# Reading a nanobody interface with chorismate mutase

The target was chorismate mutase.

Target sequence: MFVRAVRGATTVENNDALEIIDETRNLLEEMIKKNEIKQDDVASVVFTVTKELNAAFPAVAARQIGWTDVALMCMSEIDVPGSLEKCIRVLIHINTEKKNSEIQNVYLKGAKILRPDLAAES

Starting nanobody, numbered sequentially rather than by an antibody scheme: QLQLVESGGGLVQAGGSLRLSCTASGSTLMMGWFRQGPGKEREFVASILWEGGSTYYVDSVKGRFTISRDNAKNTLYLQMNSLKSEDTAVYYCAATSSELIDDYDHWGKGTRVTVSS

Computed backbone of the complex, before any changes:
Amino acid sequence: MFVRAVRGATTVENNDALEIIDETRNLLEEMIKKNEIKQDDVASVVFTVTKELNAAFPAVAARQIGWTDVALMCMSEIDVPGSLEKCIRVLIHINTEKKNSEIQNVYLKGAKILRPDLAAES
Amino acid sequence: QLQLVESGGGLVQAGGSLRLSCTASGSTLMMGWFRQGPGKEREFVASILWEGGSTYYVDSVKGRFTISRDNAKNTLYLQMNSLKSEDTAVYYCAATSSELIDDYDHWGKGTRVTVSS
């Protein structure tokens, strides 16, 4: 049993609470499906949003899918000029038998530009 | 203190329907239903957001259960159709409050649903 991390990212069109939550949920569901994640194996989840996205906590999506007793934290992403805007990023720490090479990171919508080599498989 | 009181449980035959209600004594931001079957751990059933009414369901109840809320009455509902014996459980209402938006921090005492074959 090892500690591994799964990375994911997506974008939204608007600073809108429902859109932020729904797109975060879509991303979480794809990360869970691709990596066969079980709630009891999740140690923590970190969410980041770019500075202009402040209408909702993206962590609400984890509660929306019924996760309890999982440590969640939301943060603002570093505001580097020229970086991808309107972006939601998720980092899931899991206990698993999978190797790092078996982890499938997920990039959706506008976030595909971050890893075009990986996003083509999502 | 925010209180959640479930009602509407009972005995029903497989294939039947039942509607659960949960009345909240104060403001809630997200509400959900959880259930605990005999000898099992509590499991998630469905959730609904405070605005827009966006809903989410565990796969085993999709198409059979409908979550809804009436904000004027501070009441959450779970309409359960096409009930199966595996739906037998104590059903709990849960909520996030405005103070702990990222946690289900308030829970009801539960209402029992028994589905007979």
């Amino acid at each position: 049993m090892f500690v591994r991390a799964v990375r994911g990212a997506t974008t939204v069109e608007n600073n809108d609470a429902l859109e932020i939550i729904d797109e975060t949920r879509n991303l979480l569901e794809e990360m869970i499906k691709k990596n066969e994640i079980k709630q009891d194996d999740v140690a923590s989840v970190v969410f980041t949003v770019t500075k202009e996205l402040n209408a909702a906590f993206p962590a609400v999506a984890a509660r929306q899918i019924g996760w309890t007793d999982v440590a969640l934290m939301c943060m603002s992403e570093i505001d580097v000029p020229g970086s991808l805007e309107k972006c939601i990023r998720v980092l899931i720490h899991i206990n698993t038998e999978k190797k790092n090479s078996e982890i499938q990171n997920v990039y959706l919508k506008g976030a595909k530009i971050l890893r075009p080599d990986l996003a083509a498989e999502s | 203190q925010l209180q959640l009181v479930e009602s509407g449980g009972g005995l029903v035959q497989a294939g039947g329907s039942l509607r659960l209600s949960c009345t909240a004594s104060g403001s809630t931001l997200m509400m959900g239903w959880f259930r605990q079957g005999p000898g099992k751990e509590r499991e998630f059933v469905a959730s609904i957001l405070w605005e827009g009414g966006s809903t989410y369901y565990v796969d085993s109840v999709k198409g059979r259960f409908t979550i809804s809320r009436d904000n004027a009455k501070n009441t959450l509902y779970l309409q359960m159709n096409s009930l199966k014996s595996e739906d037998t459980a104590v059903y709990y209402c849960a909520a996030t409050s405005s103070e702990l938006i990222d946690d289900y921090d308030h829970w009801g005492k539960g209402t029992r649903v028994t589905v007979s074959s």

All structures and binding outcomes described here were computed, and none was measured.

## Around target Q64 and R63

Trial 1 made the replacement S47F in the starting design, which served as the first reference, the best design so far. Binder S47, in the framework just before the second binding loop, lay against target Q64 and hydrogen-bonded to its backbone. Frankly, the S47F mutant looked like a large step backward in predicted binding. It could not be placed on the target with confidence. Serine can sit very close to a partner's backbone, whereas a phenyl ring needs much more room and cannot supply the hydrogen bond, so either difference may have mattered.

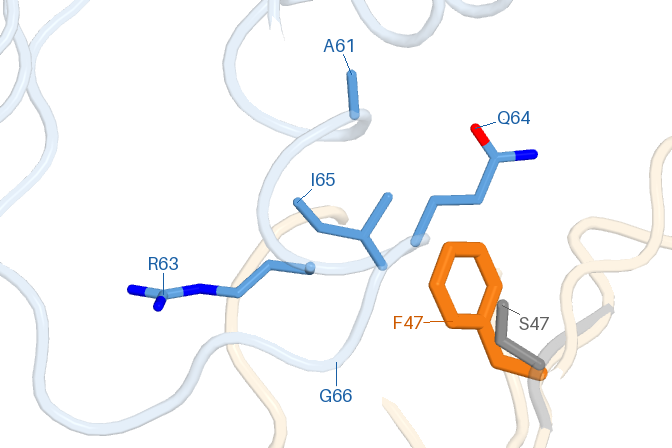
S47F overlaid on the reference pose, with the old side chain in gray, the new one in orange and target residues, including Q64, I65 and G66, in blue. Each close-up shows one of several predicted models, with close polar atoms joined by dashes; some don't hold up in repeat predictions, and the text doesn't count them.

Trial 2 combined G52I+I101L+D102N+Y104G. Binder G52, in the second loop, had no consistent partner. In the third loop, I101 rested on target F57, the backbone of D102 hydrogen-bonded to target R63, and Y104 both leaned on R63 and bonded to its backbone. With these replacements, binding was predicted to be compromised, and the reference stayed. No reliable pose emerged. Removing the Y104 ring was a plausible cause, but four simultaneous changes left the blame unassigned.

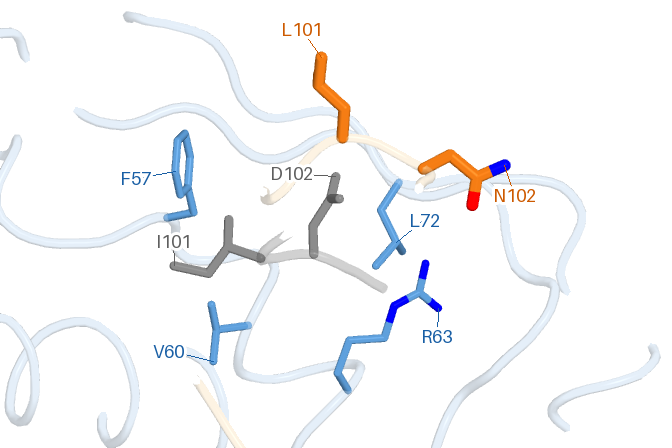
I101L+D102N overlaid on the reference pose, near target F57, V60 and R63.

Trial 3 tested Y56D, just past the second loop. Binder Y56 lay across the target's helical residues R25, E29, Q64 and I65 and hydrogen-bonded to E29. The Y56D variant bound far worse, by prediction, and was dropped. Its position on the target was uncertain. Aspartate is probably too short to span that surface, and it would bring a negative charge toward the already negative E29.

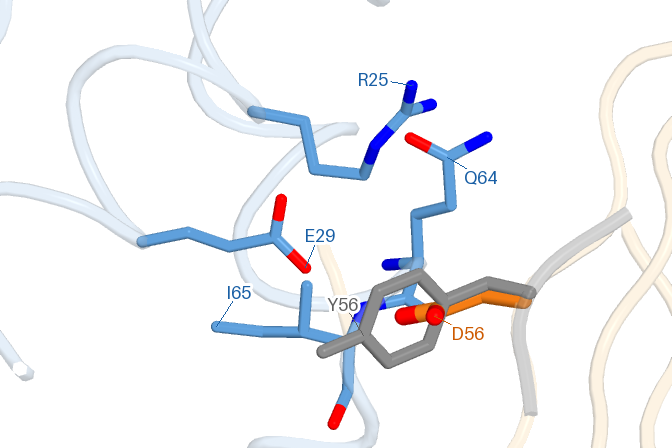
Y56D overlaid on the reference pose, beside target R25, E29, Q64 and I65.

## Beside target L18

Trial 4 made G52V, at the binder glycine that had no lasting contact. Benchmarked against the reference, G52V ranked about equally for predicted binding and was not adopted. The valine only grazed target L18. This position probably lay at the rim, where a small branched side chain could fit without burying much surface.

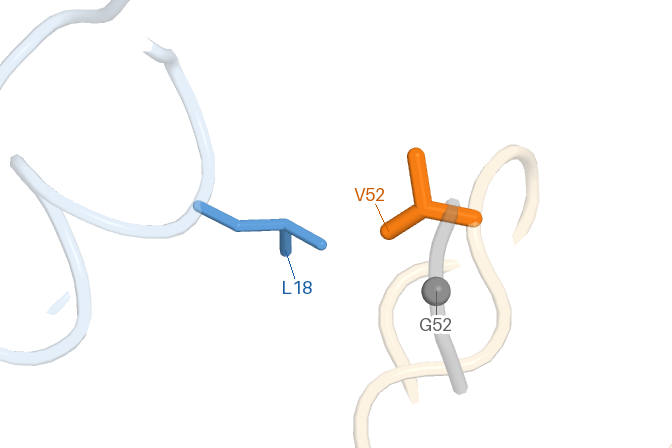
G52V beside target L18.

## The third loop and target R63

Trial 5 introduced T96I at the base of the binder's third loop, where threonine made no steady contact with the target. Swapping in T96I gave a much stronger predicted binder, which became the reference. The isoleucine settled against target R63. Arginine is charged at its tip, but its stalk is hydrocarbon, and a larger, nonpolar side chain probably covered that stalk better than threonine could.

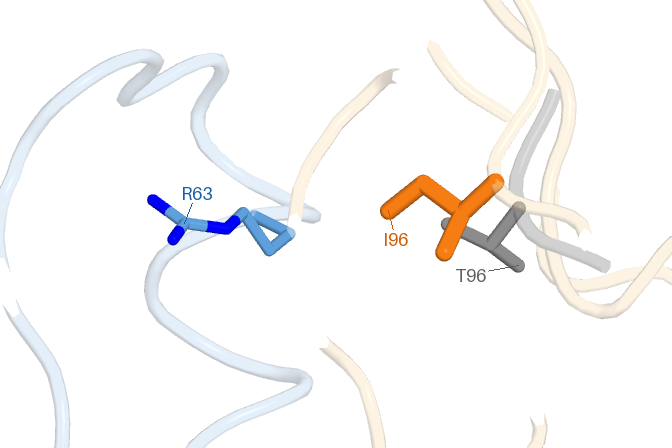
T96I beside target R63.

Trial 6 made D103R on this new background. Binder D103 formed a salt bridge with target R63, touched R63 and T68, and hydrogen-bonded to the backbone of target D69, although it sat close to that residue's like charge. In the D103R variant, the modelled hold on the target was weaker, so D103 stayed. The new arginine only brushed R63, and binder Y56 lost contact with target Q64. Any relief of repulsion from D69 was apparently outweighed by trading a salt bridge for two neighboring positive charges.

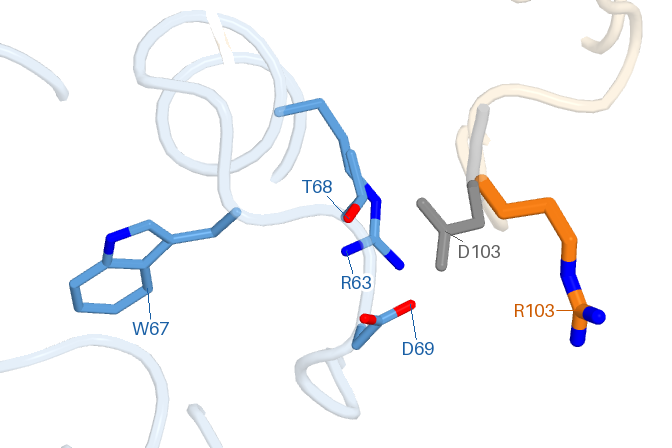
D103R with target R63, T68 and D69.

## The helical face around target I21, V60 and Q64

Trial 7 combined M30K+L49Q+E51I+I101V. Binder M30, at the end of the first loop, rested on target R63 and Q64, and binder I101 on target F57 and V60. Binder L49 lightly touched target L18, I21 and V60, while binder E51 just reached L18. Honestly, this mutant looked like a major setback in the predictions, and it was discarded. No dependable pose was found. Putting charged or polar groups at 30 and 49 may have spoiled nonpolar packing, though no single replacement was isolated.

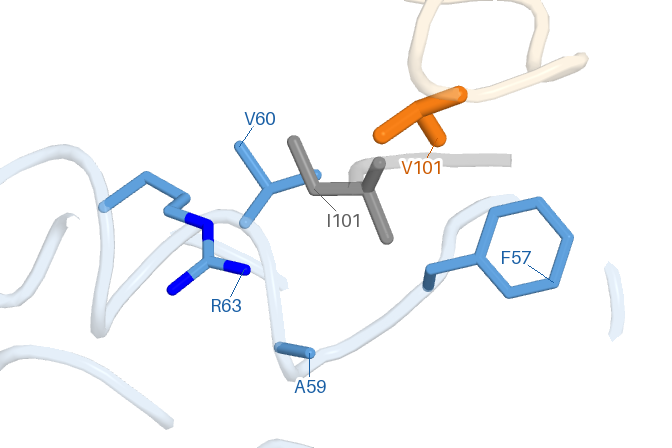
I101V with target F57, A59, V60 and R63.

Trial 8 tried S47M, with the binder serine still tucked against target Q64 and bonded to its backbone. If S47M were made, the prediction said, binding would be severely compromised. The variant had no trustworthy placement, and serine was kept. Methionine is flexible where phenylalanine is rigid, so their shared result suggested that flexibility could not make up for extra bulk or a missing hydroxyl.

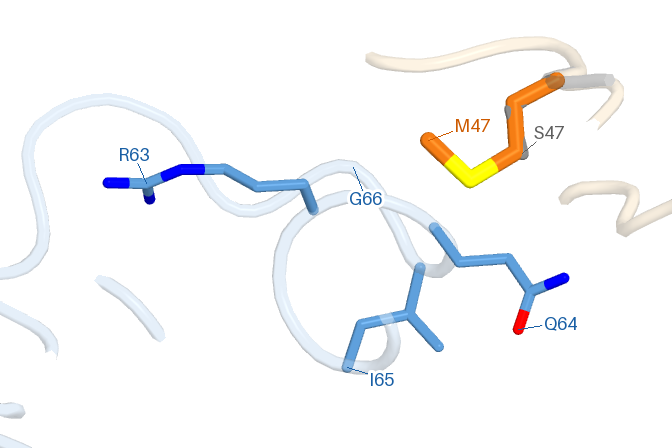
S47M overlaid on the reference pose, near target Q64, I65 and G66.

Trial 9 made M30Q alone, changing the binder methionine that lay on target R63 and Q64. The M30Q variant bound worse, as modelled, and was set aside. Glutamine kept the Q64 contact but not the one with R63. Binder L29 gained contacts with target I21 and V60, and binder L49 with target L18. However, binder Y56 lost its packing on target R25 and its bond to E29, and binder I101 left target F57. Since glutamine is about as long as methionine, its polarity was the likelier problem, with effects that seemed to spread across the interface.

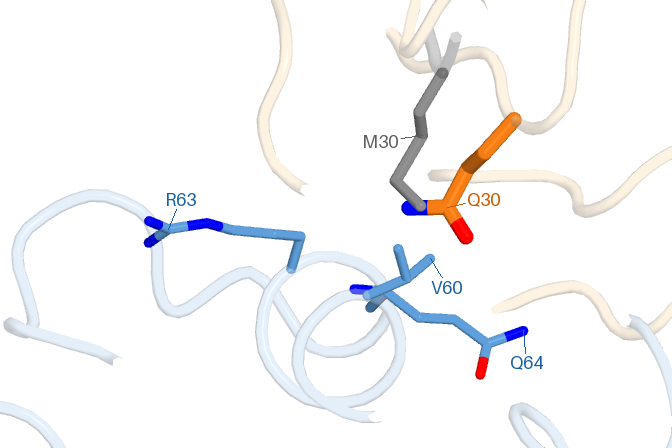
M30Q with target V60, R63 and Q64.

## From target R63 to the loop at T68

Trial 10 tested Y104W. Binder Y104 lay against target R63 and T68 and hydrogen-bonded to the R63 backbone. Compared with the reference, Y104W ranked about level for computed binding, so tyrosine remained. Tryptophan preserved both packing contacts without the hydrogen bond. Either that bond contributed little or the larger ring compensated for it.

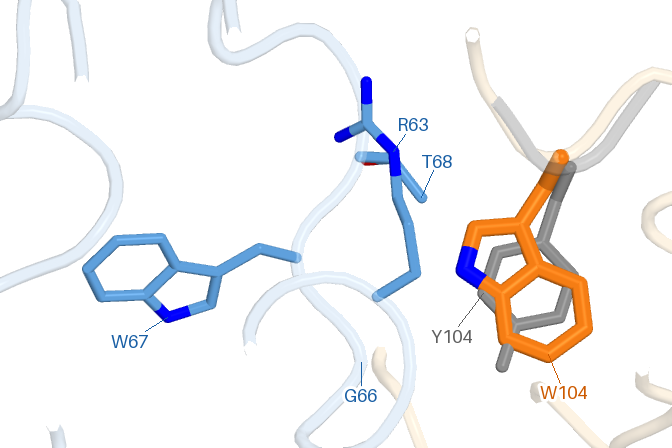
Y104W with target R63, G66, W67 and T68.

Trial 11 made D103K, replacing the binder aspartate that paired with target R63 and also touched T68 and the D69 backbone. With D103K swapped in, the nanobody ended up a far weaker binder in the prediction, and the reference held. Lysine made only glancing contact with R63, and binder M30 lost its own contact there. As with arginine, a lost salt bridge and charge repulsion were likely causes. The contacts did not clearly explain why lysine fared worse.

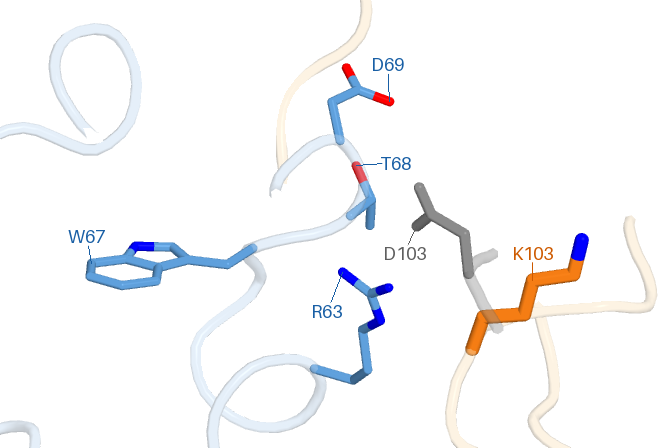
D103K with target R63, T68 and D69.

Trial 12 put an uncharged side chain in place of the same salt-bridging aspartate, with D103L. In this variant, the binder's predicted grip was much weaker, and D103 was again retained. No convincing bound arrangement appeared. Leucine carries no charge to repel target R63, so the results at 103 together suggested that losing the acidic group was costly in itself.

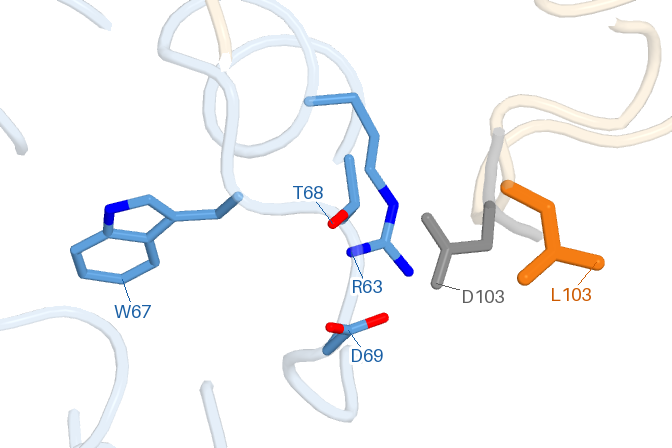
D103L with target R63, T68 and D69.

Trial 13 made S47K at the binder serine bonded to the backbone of target Q64. In plain terms, the S47K mutant looked like a long step backward for expected binding. It could not be positioned reliably and was not kept. Aromatic, flexible nonpolar and charged side chains had now behaved alike here, pointing to what they shared: all were larger than serine and lacked its hydroxyl.

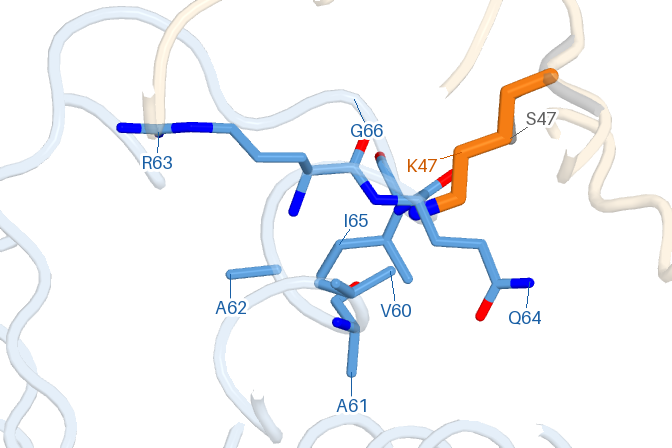
S47K overlaid on the reference pose, with target residues V60 through G66.

Trial 14 tested Y104E, exchanging the binder ring that covered target R63 and T68 for an acid. With Y104E in place, binding was expected to suffer, and the reference stood. The glutamate found no stable partner. Binder D105 gained a salt bridge to R63, while binder D103 lost its bridge and its packing on R63 and T68. Extra negative charge near an arginine was therefore not automatically useful. The ring probably provided packing and helped hold the loop in position.

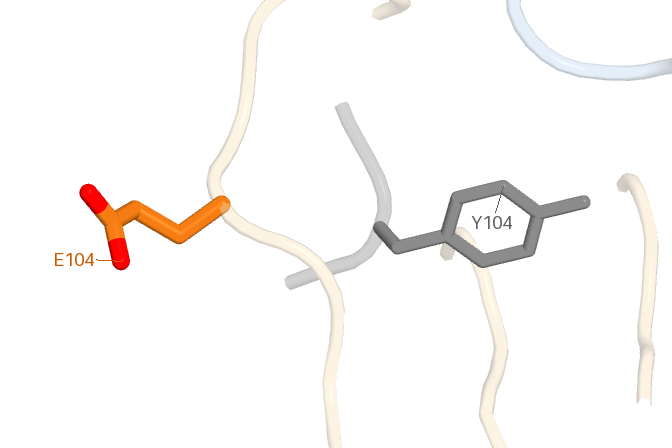
Y104E, with the reference binder overlaid on the new pose.

## The target loop at F57 and its neighboring helix

Trial 15 introduced E99P in the binder's third loop, where glutamate only skimmed target F57. The E99P variant bound far better, according to the prediction, and became the reference, carrying T96I with it. Proline lightly touched target A55, A56 and F57. Binder L29 gained packing on target I21 and V60, and binder L49 on target L18. Meanwhile, binder M30 lost contact with target R63, binder S54 its hydrogen bond to target Q64, and binder Y56 its packing on target R25. Proline restricts the backbone and may have favored a suitable loop shape, but the contacts alone did not explain the gain, since similar shifts had accompanied M30Q.

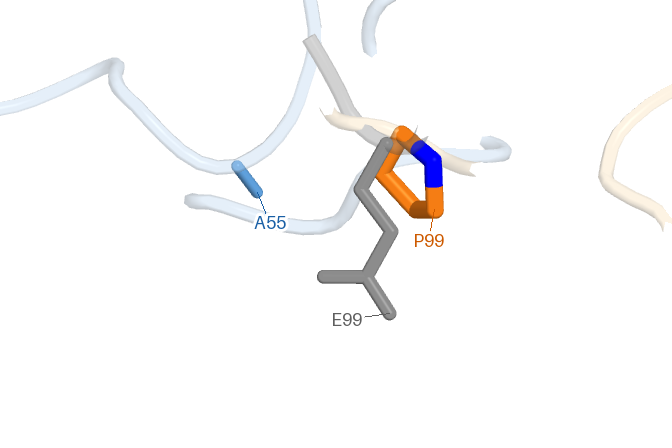
E99P near target A55, with the previous binder overlaid on the new pose.

Trial 16 combined M30L+P99E+I101S+D103E, which returned position 99 to glutamate. Binder M30 had rested on target V60 and Q64, and binder D103 had touched and salt-bridged target R63. Binder P99 had brushed target A55, A56 and F57, and binder I101 had brushed F57 and V60. Set against the reference, this variant ranked higher for predicted binding and took its place.

Binder L30 lay against target R63 and Q64, and E103 kept the salt bridge. Binder E99 and S101 retained their predecessors' light contacts, with E99 also reaching target A17. Elsewhere, the backbone of binder T55 bonded to target R25, binder Y56 regained R25, and binder I96 added target V60. Keeping 30 nonpolar and 103 acidic fitted the earlier trials, but no one replacement could be credited. Proline at 99 was evidently dispensable in this combination.

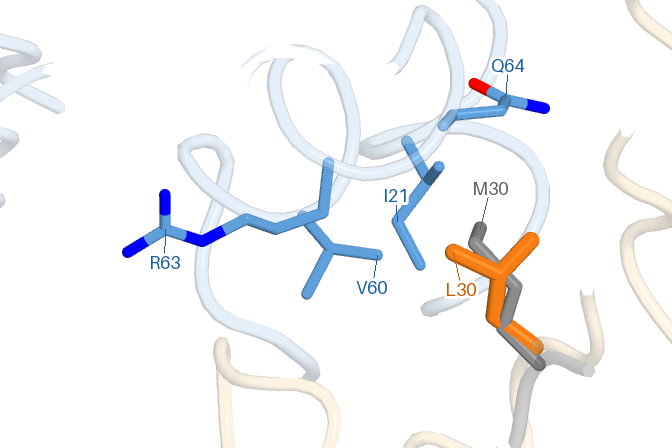
M30L with target I21, V60, R63 and Q64.

## The interface as a whole

The best design overall came from trial 16. It differed from the start by M30L+T96I+I101S+D103E and was predicted to bind far better, with a confidently modelled interface.

Final sequence: QLQLVESGGGLVQAGGSLRLSCTASGSTLLMGWFRQGPGKEREFVASILWEGGSTYYVDSVKGRFTISRDNAKNTLYLQMNSLKSEDTAVYYCAAISSELSDEYDHWGKGTRVTVSS

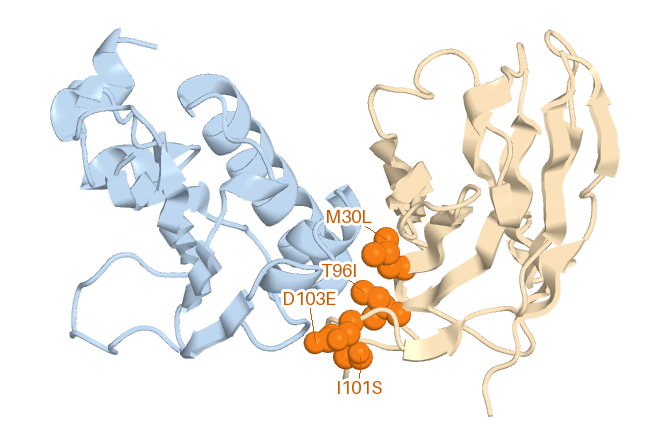
The whole final complex, with the target in pale blue, the binder in pale orange and side chains that differ from the start as orange spheres.

The predictions favored a binder that surrounded target R63 and Q64. That meant isoleucine at binder position 96, a nonpolar methionine or leucine at 30, an acid at 103 for the salt bridge, an aromatic ring at 104, and a small serine at 47 to reach the Q64 backbone. Tyrosine at 56 extended the interface over target R25 and I65, while binder leucines 29 and 49, never tested alone, covered the nonpolar patch of target L18, I21 and V60. Binder position 52 tolerated valine, and proline at 99 helped in one background without being required.

The predictions argued against bulky side chains at 47, a positive or nonpolar residue at 103, a polar one at 30, and acids in place of the rings at 56 and 104.